The starting design was a 90-residue minibinder modelled against a DUF2577 domain-containing protein from Staphylococcus, with its second strand paired alongside a strand of the target.

Target sequence: MISIYNEEVKAYLKFIDDQNPLHTYIVPGQMIVQMALENQRLYWTSFRVKYIESIEIGEQISFFMSDDDTLVVSNQNDILKIKIIKV

Starting design: NMEFELRLFLLEYDPKERWTDTRELGKIVAYSEKELEDAFKELVKIAKEEREKGLESFTIVVVSEYVEIAQKHAKDAFKAMPGIEVEFSS

Predicted complex (target, then binder):
């Protein structure tokens, strides 16, 4: 399991806010989607993402393949957070 | 050695089913700061062409150990295409 701490999230959010003056909201979930794909060494060019629940700073999460085409992000209590499906 | 992998994604959100469909539109590997600059310009050009077709949400994902250099050049992408998103990974 891994945890994403305040310093990493703050750096990511601060960079996005500073460099994009338009009201574009970047959900921290995109940061985690990329991490999950890299953790599982996946290079999918087409996929869909469902953001089920937010991941809090310091929350312990894990990445695992529930089948050949489905990557799941869950917390330490097996609460499903993000589902990523190869298309 | 200096290496940057840039991948441009189109994101399409379905508010009814709450899926975000993500599709790669282009990928460039750059091995210098000059190539990195050119890669950002090319991917932004592709994103602008797709936006003219009515597509609205784009993200460039940059994979590199040289994050600070990548962030410097990403600022030019934001200026060239307000609303484009850039993510960094190592």
């Amino acid at each position: 399991m891994i945890s994403i701490y305040n310093e990493e999230v703050k750096a990511y959010l601060k960079f996005i806010d500073d460099q994009n003056p338009l009201h574009t909201y970047i959900v921290p979930g995109q940061m985690i989607v990329q991490m999950a794909l890299e953790n599982q060494r996946l290079y999918w060019t087409s996929f869909r993402v469902k953001y089920i629940e937010s991941i809090e700073i310091g929350e312990q999460i894990s990445f695992f393949m529930s089948d050949d085409d489905t990557l799941v992000v869950s917390n330490q209590n097996d609460i499903l957070k993000i589902k990523i499906i190869k298309v | 050695n200096m290496e940057f992998e840039l991948r441009l994604f189109l994101l399409e959100y379905d508010p009814k089913e709450r899926w975000t469909d993500t599709r790669e539109l282009g990928k460039i590997v750059a091995y210098s700061e000059k190539e990195l600059e050119d890669a950002f310009k090319e991917l932004v050009k592709i994103a602008k062409e797709e936006r003219e077709k009515g597509l609205e949400s784009f993200t460039i994902v940059v994979v590199s150990e040289y994050v600070e250099i990548a962030q410097k050049h990403a600022k030019d992408a934001f200026k060239a295409m307000p609303g484009i998103e850039v993510e960094f990974s190592s």

Binder residues Thr20, Thr22 and Glu24 formed backbone hydrogen bonds with target Val49, Phe47 and Thr45, respectively. Trp19 lay against the target at one end of this pairing, and Arg7 bonded to the backbone of target Trp44 at the other. The binder's second helix covered target Phe15, while its fourth strand reached target Gln30 and Glu38.

All structures and outcomes were computed, and none was confirmed experimentally. Each variant was compared with the parent, the best design at that point, and its substitutions, always in the binder, were carried forward only where stated.

## Variant 1: p.Thr22Val

Thr22, in the second strand, paired with and rested against target Phe47. The p.Thr22Val variant's predicted grip was tighter than before, and it became the parent. Valine kept both contacts, and trading a hydroxyl for a methyl probably suited the aromatic neighbour.

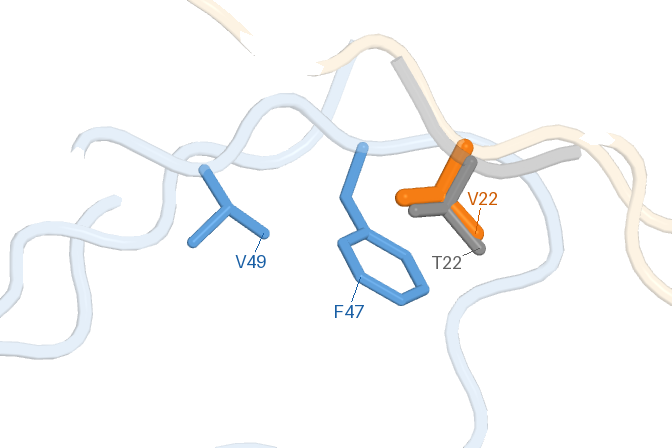
The p.Thr22Val site, with the old side chain in gray, the new in orange, and target Phe47 and Val49 in blue. In every panel, a dashed line is a polar contact in that particular model; the discussion ignores those that don't recur across predictions.

## Variant 2: p.Leu11Ile

Leu11, in the first strand, only grazed target Gln30. For p.Leu11Ile, predicted binding was about steady. Isoleucine made the same marginal contact, suggesting that the change in branching mattered little.

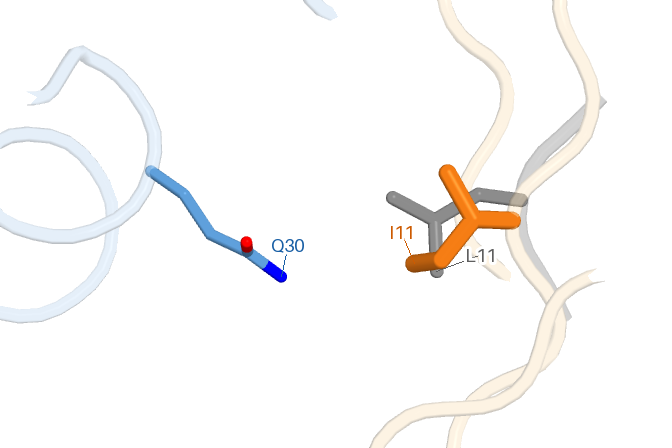
The p.Leu11Ile site beside target Gln30.

## Variant 3: p.Arg7Trp/p.Arg23Leu

First-strand Arg7 lay against target Tyr43 and bonded to the Trp44 backbone, while second-strand Arg23 brushed target Thr45 and Ser46. When the pair was evaluated for binding, the prediction was unfavorable. Leu23 settled against target Ser46, but Trp7 found no stable contact. Losing the Arg7 interactions may have outweighed the new packing.

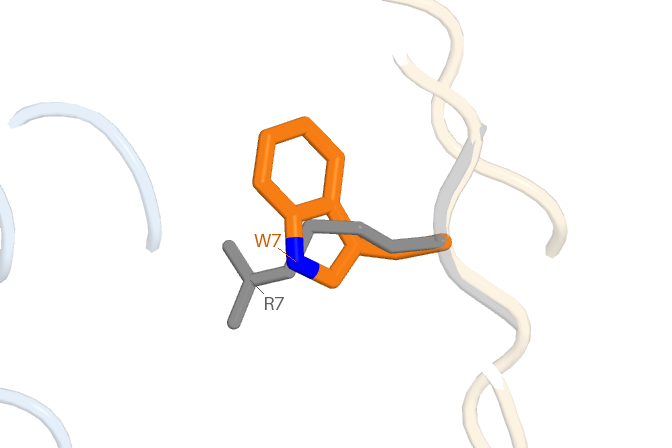
The p.Arg7Trp site, with the parent overlaid on the new pose.

## Variant 4: p.Phe88Ile/p.Ser89Leu

In the fourth strand, Phe88 contacted target Phe15 and Ser89 hydrogen-bonded to target Glu38. The binder bearing both substitutions was predicted to stick better than the parent, and both were retained. Ile88 stayed on target Phe15, and Leu89 spread across target Gln34, Met35 and Glu38. Covering this helix plausibly repaid the lost hydrogen bond, although neither substitution was tested alone.

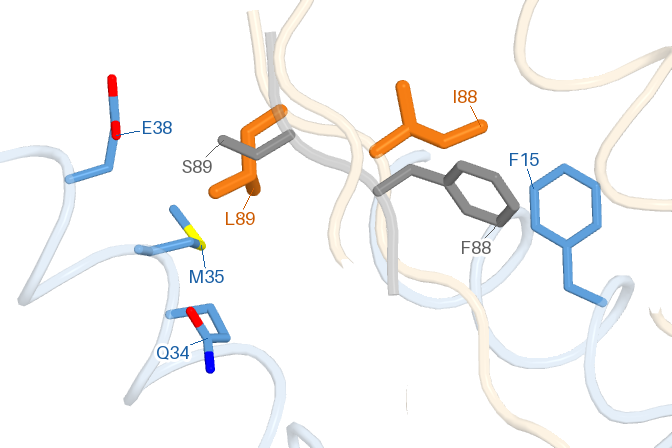
The p.Phe88Ile/p.Ser89Leu sites with target Phe15, Gln34, Met35 and Glu38.

## Variant 5: p.Trp19Asp/p.Leu89Asn

Second-strand Trp19 covered target Arg48, Val49, Lys50 and Ile85, and Leu89 covered target Gln34, Met35 and Glu38. This form performed far worse than the parent in the prediction. The binder could not be placed reliably, perhaps because small polar residues had removed hydrophobic surface from two separate patches.

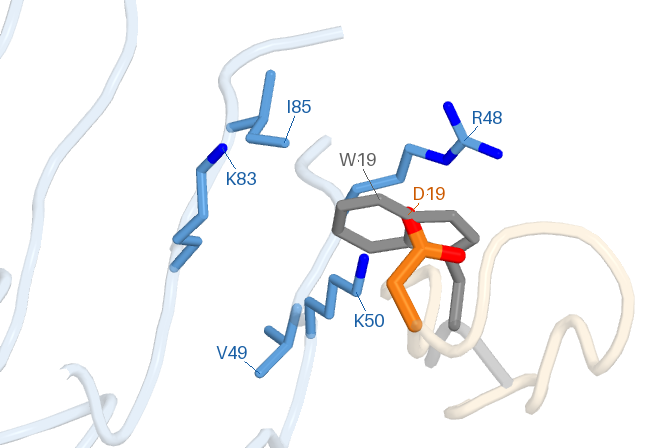
The p.Trp19Asp site with target Arg48, Val49, Lys50, Lys83 and Ile85.

## Variant 6: p.Arg7His/p.Gln71Leu

Arg7 bonded to the backbones of target Tyr43 and Trp44, and Gln71, in the second helix, leaned on target Phe15. The variant's modelled grip was far looser. His7 had no consistent partner, and Leu71 merely skimmed target Ala11 and Leu13. Histidine was probably too short to replace arginine, though its share of the loss was unresolved.

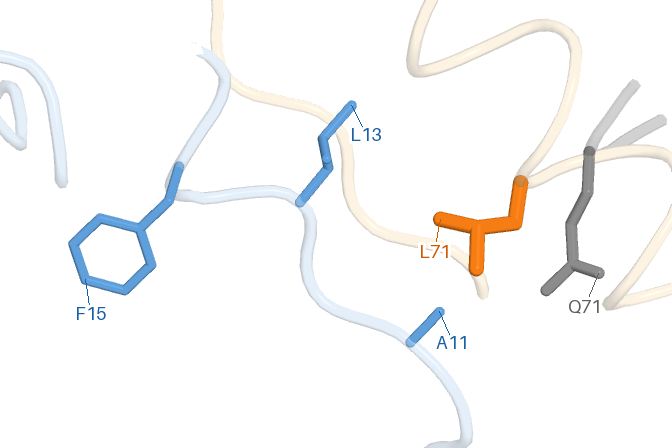
The p.Gln71Leu site with target Ala11, Leu13 and Phe15.

## Variant 7: p.Glu24His/p.Phe78Tyr

Glu24 paired with target Thr45, and second-helix Phe78 rested on target Phe15 and Ile16. For this pair, computed binding was much lower. His24 preserved the strand pairing, but Tyr78 disengaged, and Arg7 exchanged its bond to target Trp44 for a salt bridge with target Glu38. That rearrangement may have contributed, and either substitution could have caused it.

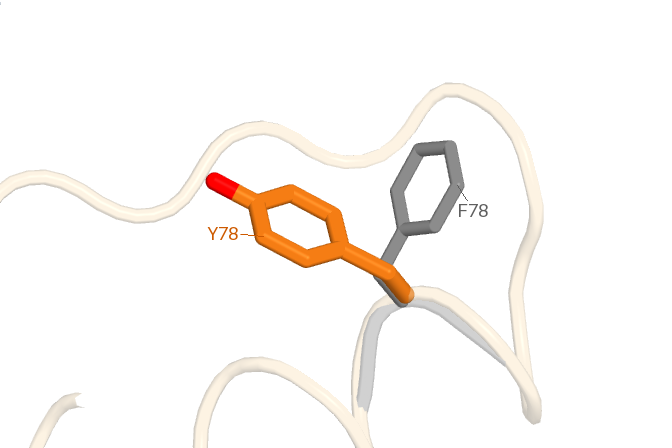
The p.Phe78Tyr site, with the parent superimposed on the new pose.

## Variant 8: p.Phe9Glu/p.Gln71Leu

First-strand Phe9 lightly touched target Gln34, Trp44 and Phe47, while Gln71 met target Phe15. The predicted effect on binding was unfavorable. Leu71 kept its contact, and both Glu9 and Arg7 bonded to target Gln34, but backbone bonds to target Trp44 and Met31 disappeared. A charge at position 9 may have suited these partly aromatic surroundings poorly.

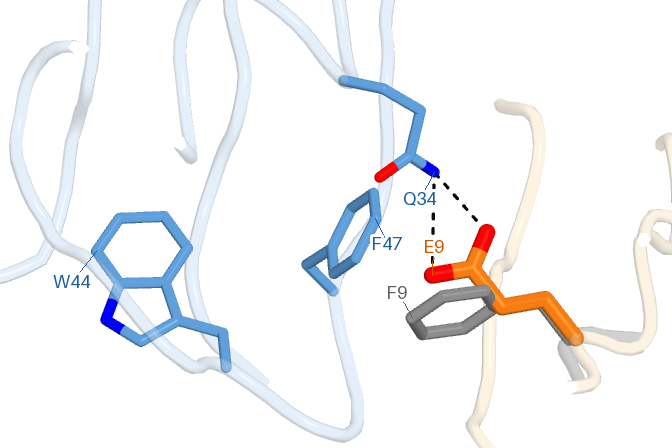
The p.Phe9Glu site with target Gln34, Trp44 and Phe47.

## Variant 9: p.Thr20Trp

Thr20 paired through its backbone with target Val49. The binder bearing p.Thr20Trp was expected to stick about as well as the parent. Trp20 kept that bond and added contact with target Tyr51, suggesting that this position contributed mainly through its backbone.

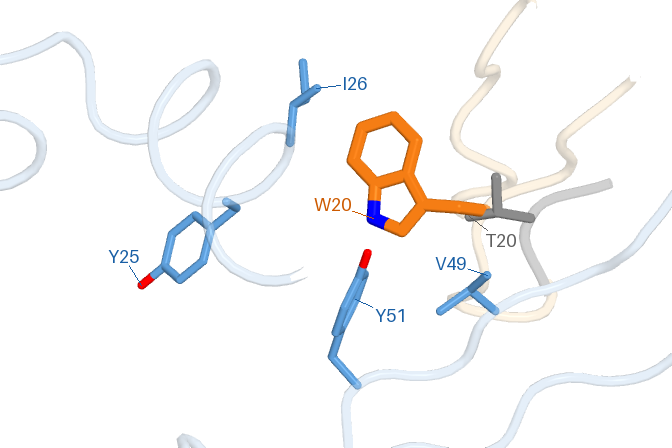
The p.Thr20Trp site with target Tyr25, Ile26, Val49 and Tyr51.

## Variant 10: p.Glu85Tyr

Fourth-strand Glu85 hydrogen-bonded to target Tyr12. Against the target, the p.Glu85Tyr form was predicted to perform far worse than the parent. Tyr85 made no lasting contact, and the binder shifted, losing interactions with target Trp44, Gln34 and Phe15. The rigid ring was possibly hard to accommodate in the original pose.

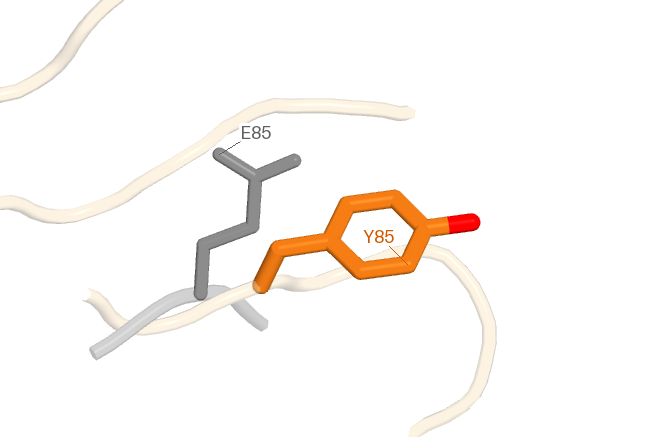
The p.Glu85Tyr site, with the parent laid over the new pose.

## Variant 11: p.Arg7Trp/p.Val86Trp

Arg7 held target Tyr43 and Trp44, whereas fourth-strand Val86 scarcely reached target Tyr12 and Phe15. The variant's computed grip was far looser. Trp86 gained packing against target Phe15, but Trp7 again lacked a stable partner, and Leu11 lost its packing on target Gln30. The missing arginine bonds probably contributed, and bulk at position 86 may have added a cost.

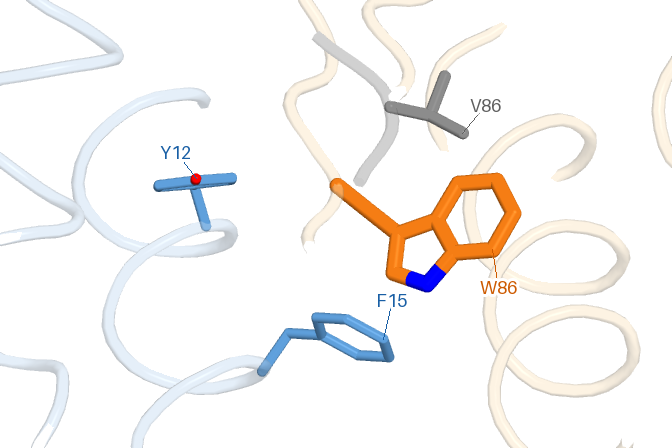
The p.Val86Trp site with target Tyr12 and Phe15.

## Variant 12: p.Arg7Val

Here Arg7, bonded to the target loop at Tyr43 and Trp44, was replaced alone. For p.Arg7Val, predicted binding was lower. Val7 made no persistent contact, supporting the inference that this loop favored a long side chain able to donate hydrogen bonds.

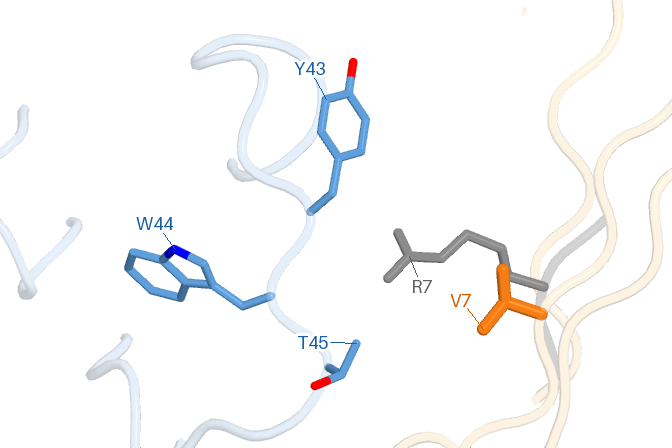
The p.Arg7Val site with target Tyr43, Trp44 and Thr45.

## Variant 13: p.Phe78Glu/p.Ile88Val

Phe78 and Ile88 both contacted target Phe15, with Phe78 also touching target Ile16. The computed effect on binding was roughly neutral. Neither new residue maintained a target contact, so the contacts did not explain this tolerance. It did argue against blaming variant 7 simply on lost Phe78 packing.

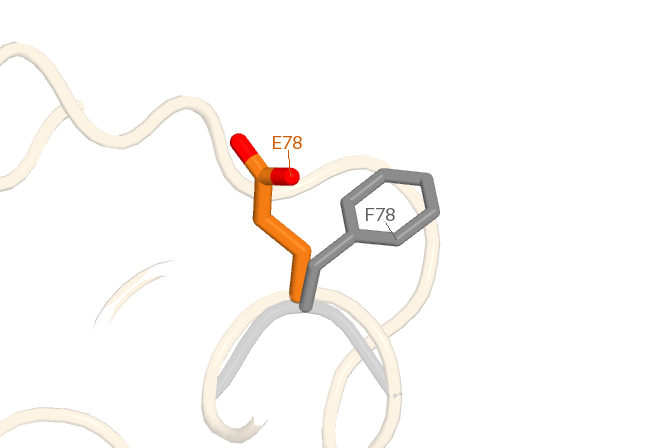
The p.Phe78Glu site, with the parent overlaid on the new pose.

## Variant 14: p.Phe9Leu/p.Arg18Tyr

Phe9 grazed target Gln34, Trp44 and Phe47, and second-strand Arg18 brushed target Val49 and Lys50. This binder was predicted to stick less well than the parent. Both new residues remained peripheral, but Arg7 lost its bond to target Trp44, and Leu11 its packing on target Gln30. Phe9 may have helped position these neighbours, although it was never changed alone.

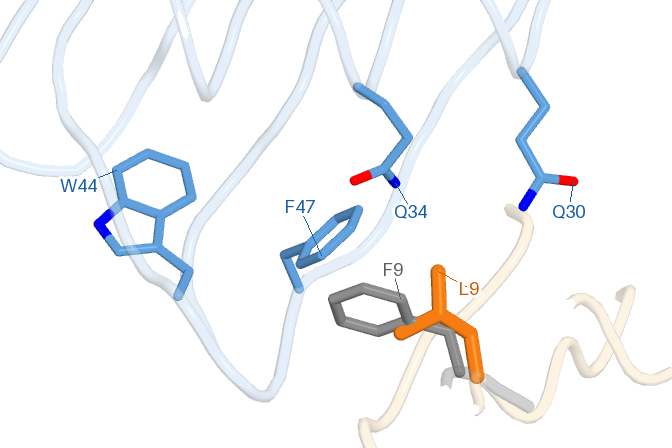
The p.Phe9Leu site with target Gln30, Gln34, Trp44 and Phe47.

## Variant 15: p.Glu5Leu/p.Glu87Ile

First-strand Glu5 had no regular target contact, while fourth-strand Glu87 lay among target Tyr12, Gln30, Met31 and Gln34, bonding to the Met31 backbone. This form outperformed the parent in the prediction, and both substitutions were kept. Leu5 just reached target Tyr43, and Ile87 sat against target Tyr12, Gln30 and Gln34. Nonpolar packing may have suited that site better than a carboxylate, but the two contributions were not separated.

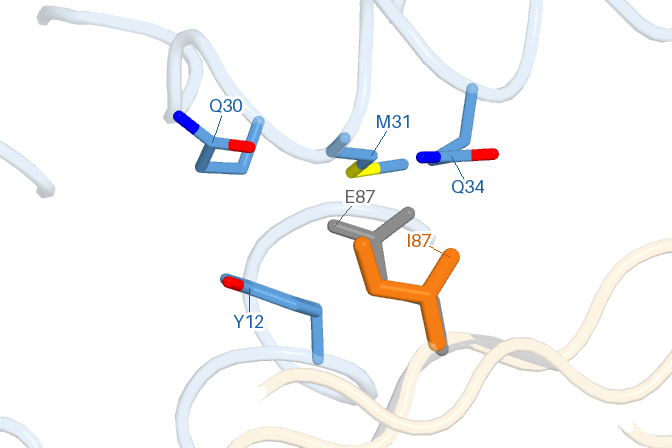
The p.Glu87Ile site with target Tyr12, Gln30, Met31 and Gln34.

## Variant 16: p.Glu85Met/p.Ile87Tyr

Glu85 now rested on target Ile16, and Ile87 on target Tyr12, Gln30 and Gln34. The variant's predicted grip was essentially no tighter or looser. Met85 skimmed target Tyr12, while Tyr87 contacted target Tyr12, Gln30 and Met31 and hydrogen-bonded to that glutamine. Any gain was perhaps offset by Trp19 losing its packing on target Val49, Lys50 and Ile85.

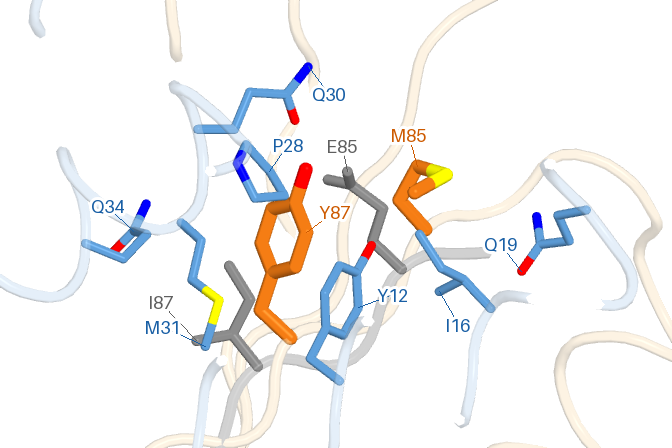
The p.Glu85Met/p.Ile87Tyr sites with target Tyr12, Ile16, Gln19, Pro28, Gln30, Met31 and Gln34.

## The resulting design

The best design was variant 15, carrying p.Glu5Leu/p.Thr22Val/p.Glu87Ile/p.Phe88Ile/p.Ser89Leu. It ranked far above the start, with a confidently predicted interface.

Final sequence: NMEFLLRLFLLEYDPKERWTDVRELGKIVAYSEKELEDAFKELVKIAKEEREKGLESFTIVVVSEYVEIAQKHAKDAFKAMPGIEVIILS

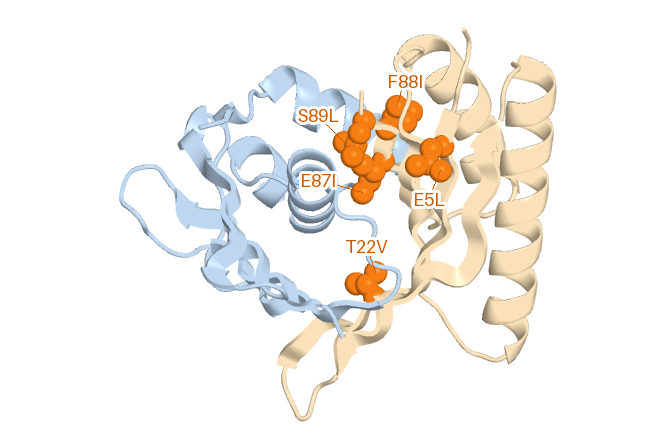
The final complex, with the target in pale blue, the binder in pale orange and side chains differing from the start as orange spheres.

The predictions favored a binder that paired its backbone with the target at positions 20, 22 and 24, with nonpolar valine at 22 against target Phe47. In the best design, this pairing was flanked by Arg7, bonding to the target's Tyr43 and Trp44 backbone, and by the broad ring of Trp19, while Asp14 and Asp21 formed salt bridges with target Arg48. The favored fourth strand presented aliphatic side chains at 87 and 89 to the target helix spanning Gln30 to Glu38, although both arrived in paired substitutions.

The predictions disfavored replacing Arg7, placing tyrosine at binder position 85, and putting small polar residues at 19 and 89 together. Less directly, they argued for keeping Phe9 and avoiding p.Glu24His/p.Phe78Tyr. Some packing on target Phe15 appeared dispensable, whereas every variant that lost the bond from Arg7 to target Trp44 was predicted to bind less well.